The target was the bacterial ribonuclease VapC, a member of a family of toxins from toxin-antitoxin systems. The site spanned the helix running from its Glu58 to Arg66 and a neighbouring hydrophobic patch.

Target sequence: MSTGYMLDTSICIEILRGRSAALNARLRSEHEPLHVSTVVVMELAVGPSKLADSRRAERLESFLARLDILAFDEDAARHTAAIRADLERRGRPIGPYDYQIAGHARSRGLTVVTRNTGEFERVAGLRVEDWSDVGKGVHE

Starting nanobody: QVQLQESGGGLVQAGGSLRLSCAASGSDVSKHAVTWYRQAPGKQREWVATMYPRVPNRYASSVEGRFTLSRDNAKNTVYLQMNSLKPEDTAVYYCNLPKGWRDYWGQGTQVTVSS

Predicted starting complex, target first:
């Protein structure tokens, strides 16, 4: 089992924008491994693929090269199905890729880092953090 | 823990060739960017070339066409083939592997190109 964090697409986009001092400081202080699901890789690669934009592709690759990419496997799929069944039963659905990211993170015992905490916090047995608020007194 | 070791430096005459090696442990060079930098005495560290896992390699304009990156996954090693060397290529060459928001560096290998 991996330890550390799984970044969702929303936090990856915020990192790529590079404008949050809080997020940048938190990333530099983190010693645990940072992971992304291949689901997130797919979401991030859509734009560069559509535009045939070599500069954007290089930026994305530079970002991904800092992270451990985890293939979405059968265990992730079974967790995803359970999460989706539970949340649909409760009338509290989340986005279709969010189900997969949550299932993948939970299957690996990873904490999800996201800007969309309200959605991911609906998932039983999943730790969720938003690093954009961390250390406001430390960021200037 | 990621560790990097450069080798292959030495003294060579202008026009000559060297191949530098960056051997890694604690991380898979095929899954992370590996970058070569160089630093001449009294100068700032200069980007030379980056090998990416999934997109074409990039080279500084001063070395493009002369330097070539390659990788041996079985040895977990990245190579910098340096051809047509010039005295201005004289520097300590470092490899770098970023993982997370931490950078890992080797100790460097000296390349000296005599005219």
């Amino acid at each position: 089992m991996s330890t550390g964090y799984m970044l969702d697409t929303s936090i990856c986009i915020e990192i790529l924008r590079g404008r949050s001092a809080a997020l940048n400081a938190r990333l530099r202080s983190e010693h645990e491994p940072l992971h992304v699901s291949t689901v997130v890789v797919m979401e991030l690669a859509v734009g560069p693929s559509k535009l045939a934009d070599s500069r954007r592709a290089e930026r994305l690759e530079s970002f991904l090269a800092r992270l451990d990419i985890l293939a979405f496997d059968e265990d992730a799929a079974r967790h995803t199905a359970a999460i989706r069944a539970d949340l649909e039963r409760r009338g509290r659905p989340i986005g279709p890729y969010d189900y997969q990211i949550a299932g993948h993170a939970r299957s690996r015992g990873l904490t999800v880092v996201t800007r969309n905490t309200g959605e991911f916090e609906r998932v039983a047995g999943l730790r969720v953090e938003d690093w954009s608020d961390v250390g406001k007194g430390v960021h200037e | 823990q990621v560790q990097l070791q450069e080798s292959g430096g030495g003294l060579v005459q202008a026009g000559g060739s060297l191949r530098l090696s960056c051997a890694a442990s604690g991380s898979d060079v095929s899954k992370h960017a590996v970058t070569w930098y160089r630093q001449a005495p009294g100068k700032q560290r200069e980007w030379v070339a980056t090998m990416y896992p999934r997109v074409p390699n990039r080279y500084a304009s001063s070395v493009e066409g002369r330097f070539t990156l390659s990788r041996d996954n079985a040895k977990n090693t990245v190579y910098l083939q340096m051809n047509s060397l010039k005295p201005e290529d004289t520097a300590v060459y470092y490899c770098n592997l970023p993982k997370g928001w931490r950078d890992y560096w080797g100790q460097g290998t000296q390349v000296t190109v005599s005219s």

Nothing was measured experimentally; all structures and binding effects were computational predictions. Numbering was sequential along each chain, with no antibody scheme. At the start, the binder's CDR2 faced target Glu58, Glu61 and Ser62, while Trp101 in CDR3 lay against target Ile15, Leu27, Leu34, Phe63 and Leu67. Each variant was built on the baseline, the best design so far.

Y52F removed the hydroxyl from CDR2 Tyr52, which rested on target Glu61 and Ser62. The predicted hold on the target was essentially unchanged. Phenylalanine only grazed those residues and Glu58, suggesting that the hydroxyl added little in this pose.

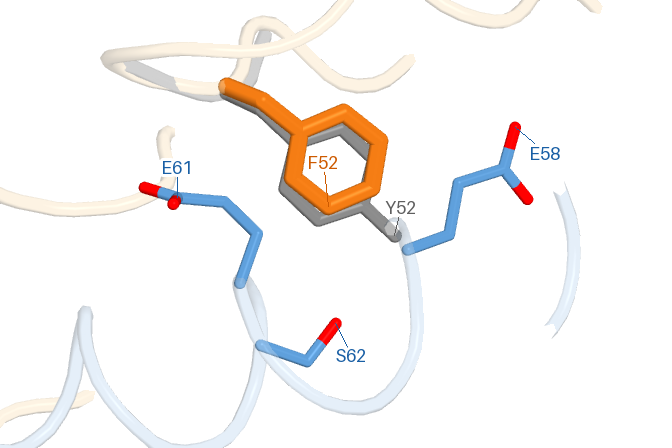
Y52F near target Glu58, Glu61 and Ser62, with the old side chain gray, the new one orange and target residues blue. Only one of the repeated predictions is pictured each time, with dashes for its possible hydrogen bonds; a bond that most other predictions lack is treated as absent in the text.

R58N replaced CDR2 Arg58, which formed a salt bridge with target Glu58. Predicted affinity fell below the baseline. Asparagine could not be placed with confidence, and this short, neutral side chain probably could not replace the arginine's contact.

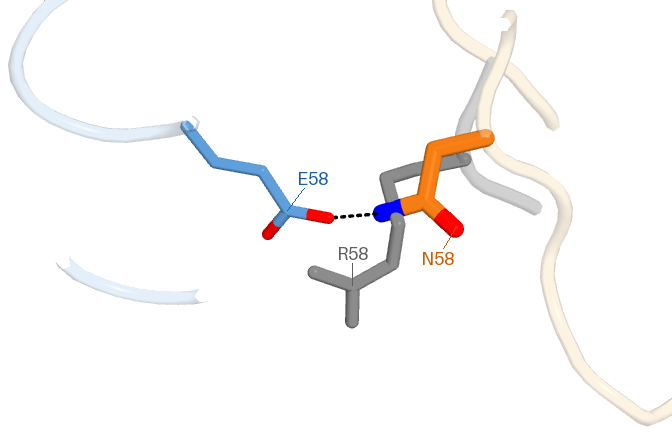
R58N near target Glu58.

A33G removed the methyl of CDR1 Ala33, which brushed target Ala65. The modelled complex was more stable, and the variant became the baseline. Glycine made no steady contact, but binder His32 gained a hydrogen bond to target Asp68, and binder Asp103 a salt bridge to target Arg66. The extra room or flexibility may have let these neighbours settle.

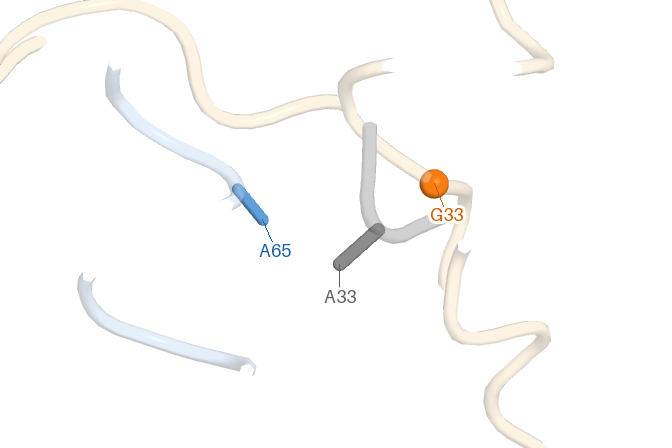
A33G near target Ala65.

H32Y replaced CDR1 His32, which hydrogen-bonded to target Asp68 and the backbone of Ala65. The predicted hold loosened. Tyrosine kept the Asp68 bond and lay against target Arg66 and Leu67, but lost the backbone bond, which the smaller ring was perhaps better placed to make.

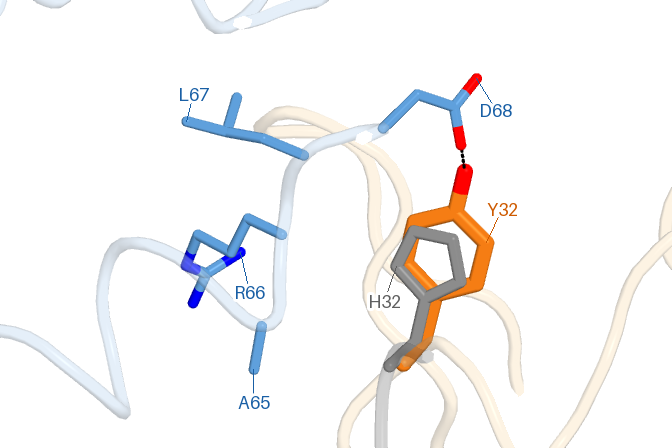
H32Y near target Ala65, Arg66, Leu67 and Asp68.

P98R changed CDR3 Pro98, which leaned on target Arg66. Computed affinity stayed about level with the baseline, which was retained. The new arginine also touched Arg66, but brought like charges together, and the salt bridge from binder Asp103 disappeared. Added packing of binder Tyr52 on target Ser62 and Ala65 may have compensated.

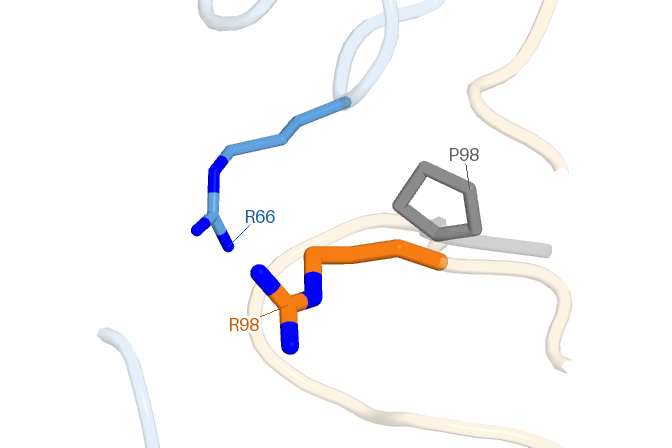
P98R near target Arg66.

Y52R put a positive charge in place of Tyr52, then resting on target Glu61. The modelled complex was about equally stable. Arginine formed a salt bridge with Glu61 and reached target Leu64 and Ile69, but the binder shifted and its His32 lost its hydrogen bonds. Gains and losses apparently cancelled.

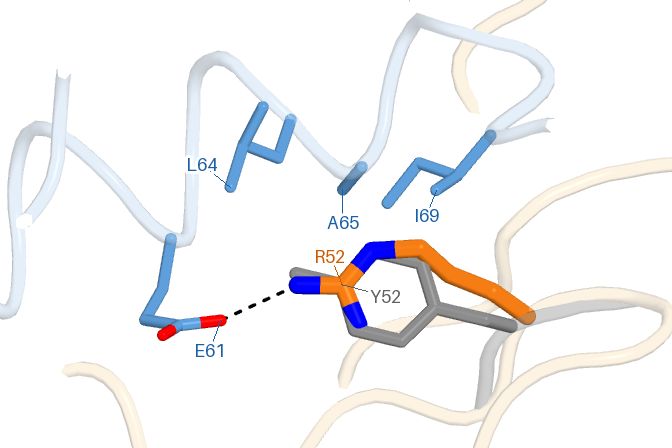
Y52R near target Glu61, Leu64, Ala65 and Ile69, with the old binder overlaid on the new pose.

Y52L swapped the same ring on target Glu61 for an aliphatic side chain. The predicted hold hardly changed, and the baseline stayed. Leucine settled on target Ala65 in a shifted pose that again traded the His32 bonds for other contacts. At this stage, the position seemed to tolerate varied bulky residues.

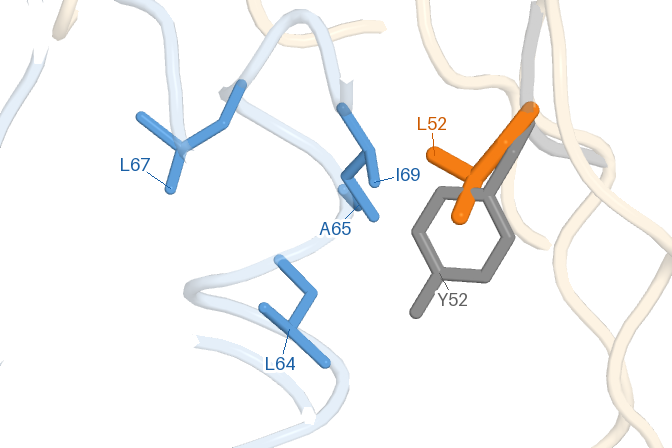
Y52L near target Leu64, Ala65, Leu67 and Ile69, with the old binder overlaid on the new pose.

R54S shortened CDR2 Arg54, which had a salt bridge with target Glu61. Predicted affinity rose above the baseline, and the mutation was carried forward. Serine lightly touched target Asp68 and Ile69 as the binder moved. Its His32 bonds were lost, but framework Trp47 met target Glu58 and Glu61, and framework Tyr37 bonded to target Ser62. Removing the arginine may have allowed a better overall seating, with binder Arg58 now paired with Glu61.

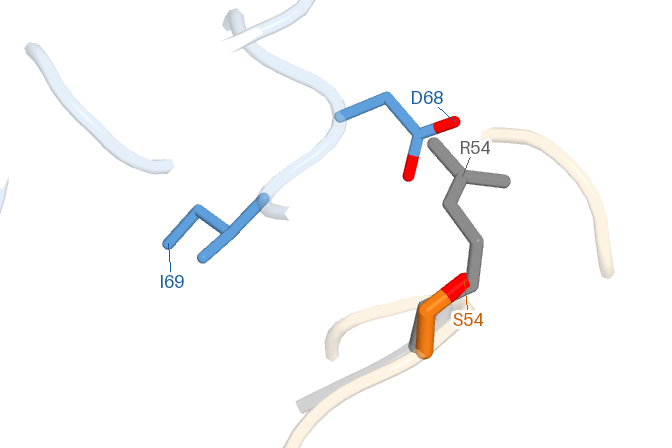
R54S near target Asp68 and Ile69, with the old binder overlaid on the new pose.

R58N was tested again, now that Arg58 packed against target Glu61 and formed a salt bridge with it. The modelled complex was less stable. Asparagine still touched Glu61 and hydrogen-bonded to it, but apparently offered too little in place of the longer, charged side chain.

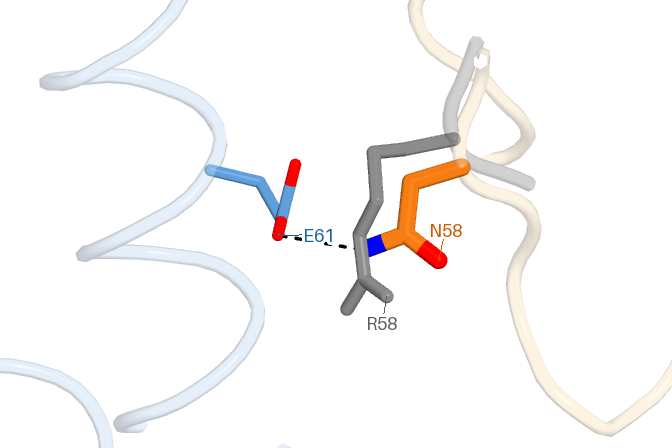
R58N near target Glu61.

R58Y replaced that same partner of target Glu61 with an aromatic ring. The predicted hold was about the same, so arginine stayed. Tyrosine lay against Glu61 without a salt bridge, suggesting that a broad contact surface could substitute for charge here.

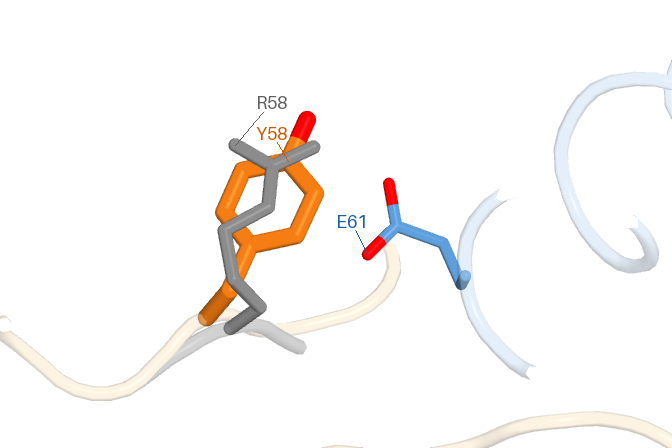
R58Y near target Glu61.

G100V added a side chain at CDR3 Gly100, which by then only skimmed target Glu30. Computed affinity stood above the baseline, and this variant took its place. Valine packed against target Leu27 and Arg66, the backbone of binder Lys99 bonded to Arg66, and binder Pro53 met target Asp68. The branched side chain likely filled space at the hydrophobic patch and may have steadied the loop.

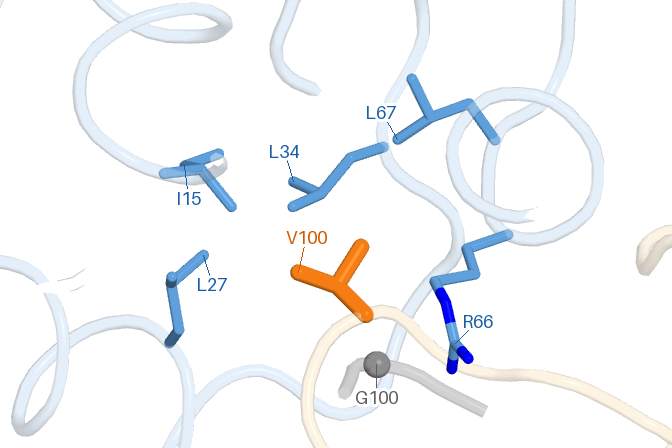
G100V near target Ile15, Leu27, Leu34, Arg66 and Leu67, with the old binder overlaid on the new pose.

G33A restored the methyl at Gly33, which lay just within reach of target Ala65. The modelled complex lost stability. Alanine pressed on Ala65, while binder Thr50 lost that residue and binder Pro53 lost target Asp68. As in the earlier comparison, even a methyl seemed to hinder the surrounding contacts.

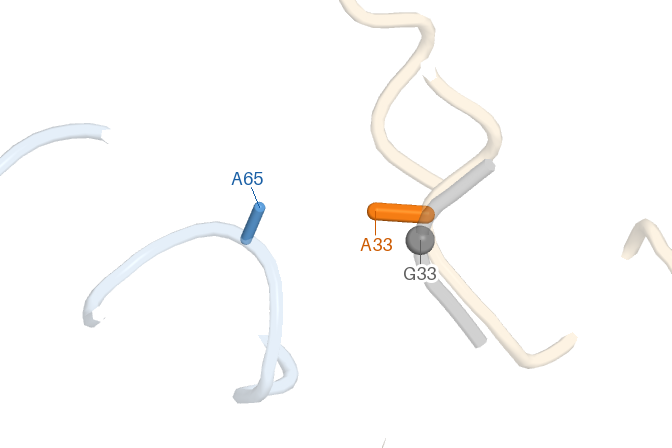
G33A near target Ala65.

Y52S removed the ring of Tyr52, which now hydrogen-bonded to target Glu61 and covered Leu64, Ala65 and Ile69. The predicted hold loosened greatly. Serine scarcely reached target Asp68 and Ile69, the pose moved, and binder Ser54 and Lys99 lost their bonds to target Asp68 and Arg66. Unlike the bulkier replacements tested on earlier baselines, serine was probably too small to cover this surface.

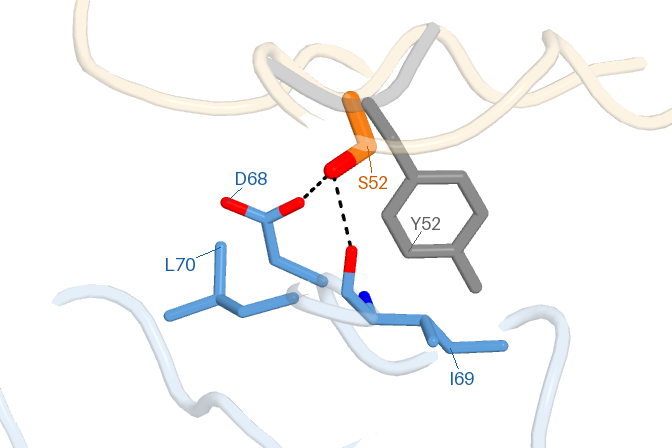
Y52S near target Asp68, Ile69 and Leu70, with the old binder overlaid on the new pose.

R102Y changed CDR3 Arg102, then in marginal contact with target Arg66. Predicted affinity remained about level, and the baseline was kept. Tyrosine lay against target Arg28 and His31 and bonded to the Arg28 backbone. These contacts did not explain the lack of gain.

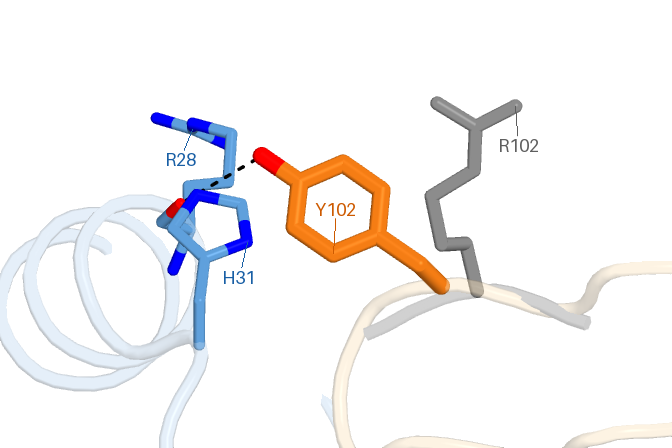
R102Y near target Arg28 and His31.

V55F enlarged CDR2 Val55, which sat on target Ile69. The modelled complex was less stable. Phenylalanine kept Ile69 and reached target Thr38, but binder Thr50, Arg58 and Val100 lost their packing on target Ala65, Glu61 and Arg66, respectively. The ring may have levered the binder away from the helix.

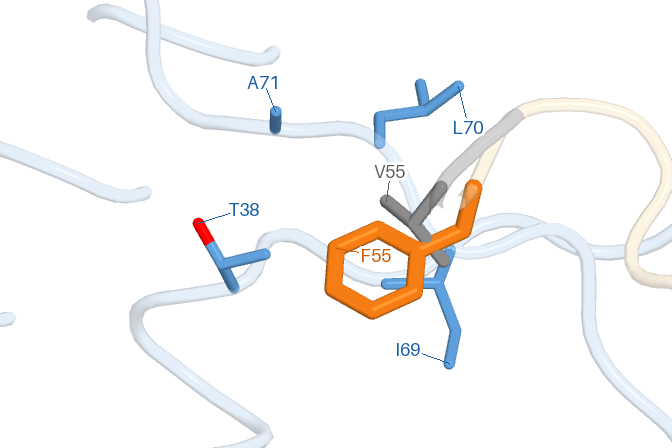
V55F near target Thr38, Ile69, Leu70 and Ala71.

D103M removed the charge of CDR3 Asp103, the salt-bridge partner of target Arg66. The predicted hold weakened sharply. Methionine touched Arg66, but binder Lys99 lost its backbone bond to that residue and binder Val100 left target Leu27. New contacts from binder Trp101 did not compensate, suggesting that a well-placed carboxylate helped organize the loop.

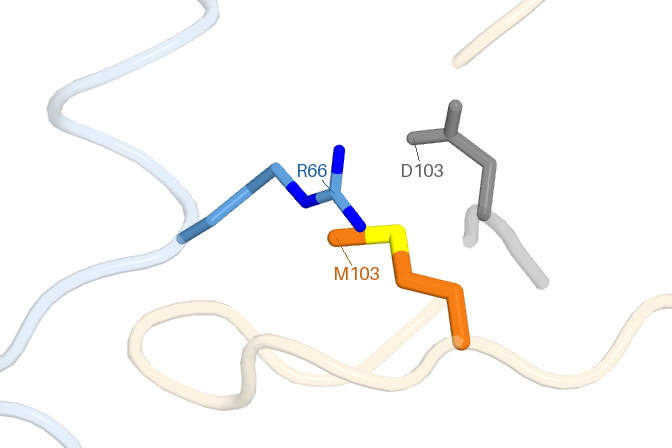
D103M near target Arg66.

S54D introduced a negative charge at Ser54, which hydrogen-bonded to target Asp68. Computed affinity fell far below the baseline. Aspartate only grazed target Ile69, Leu70 and Arg108, and the shifted binder lost several CDR3 contacts with target Ala65 and Arg66. Repulsion from Asp68 was a plausible cause.

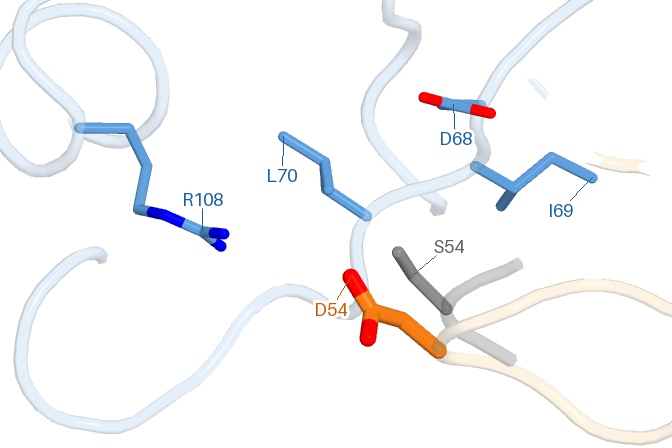
S54D near target Asp68, Ile69, Leu70 and Arg108.

D103E lengthened Asp103 by a methylene, keeping the charge that paired with target Arg66. The modelled complex was much less stable. Glutamate found no steady partner, the pose shifted, and binder Ser54 and Lys99 lost their hydrogen bonds. The salt bridge appeared to depend on length as well as charge.

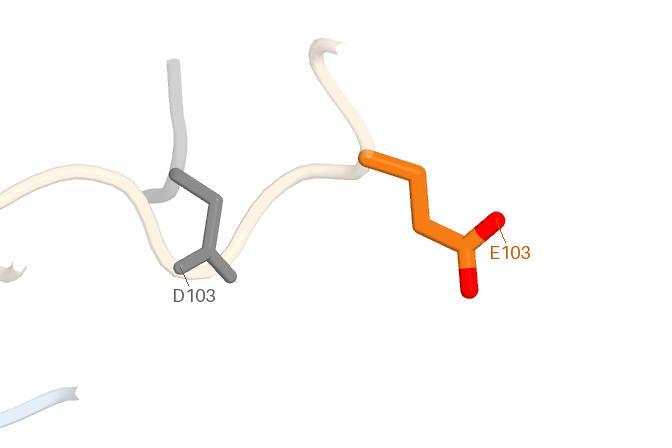
D103E, with the old binder overlaid on the new pose and no target residue close enough to draw.

The best design was A33G+R54S+G100V, with a confidently modelled interface and far better predicted binding than the starting nanobody.

Final sequence: QVQLQESGGGLVQAGGSLRLSCAASGSDVSKHGVTWYRQAPGKQREWVATMYPSVPNRYASSVEGRFTLSRDNAKNTVYLQMNSLKPEDTAVYYCNLPKVWRDYWGQGTQVTVSS

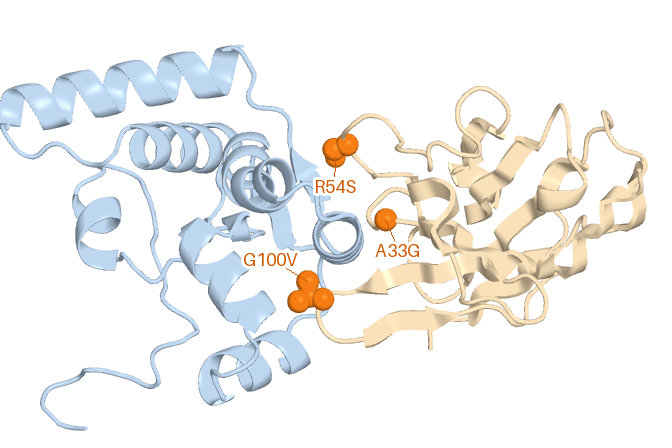
The final complex, with the target pale blue, the binder pale orange and side chains that differ from the start as orange spheres.

Overall, the predictions favored a binder that engaged target Arg66 from CDR3, with aspartate at 103, a backbone bond from Lys99, and a compact hydrophobic residue at 100 that also reached target Leu27. In CDR2, they favored a bulky residue at 52 over target Leu64, Ala65 and Ile69, arginine or tyrosine at 58 against target Glu61, a small neutral hydrogen-bonding residue at 54 beside target Asp68, and valine at 55 on target Ile69. Glycine at 33 was preferred next to target Ala65.

The predictions argued against added bulk at binder positions 33 and 55, small residues at 52 and 58, a negative charge at 54, and changes to the length or charge of Asp103. Tyrosine at 32 was also disfavored in the early pose. Extra contacts at a mutated position often brought no predicted benefit when contacts elsewhere were lost.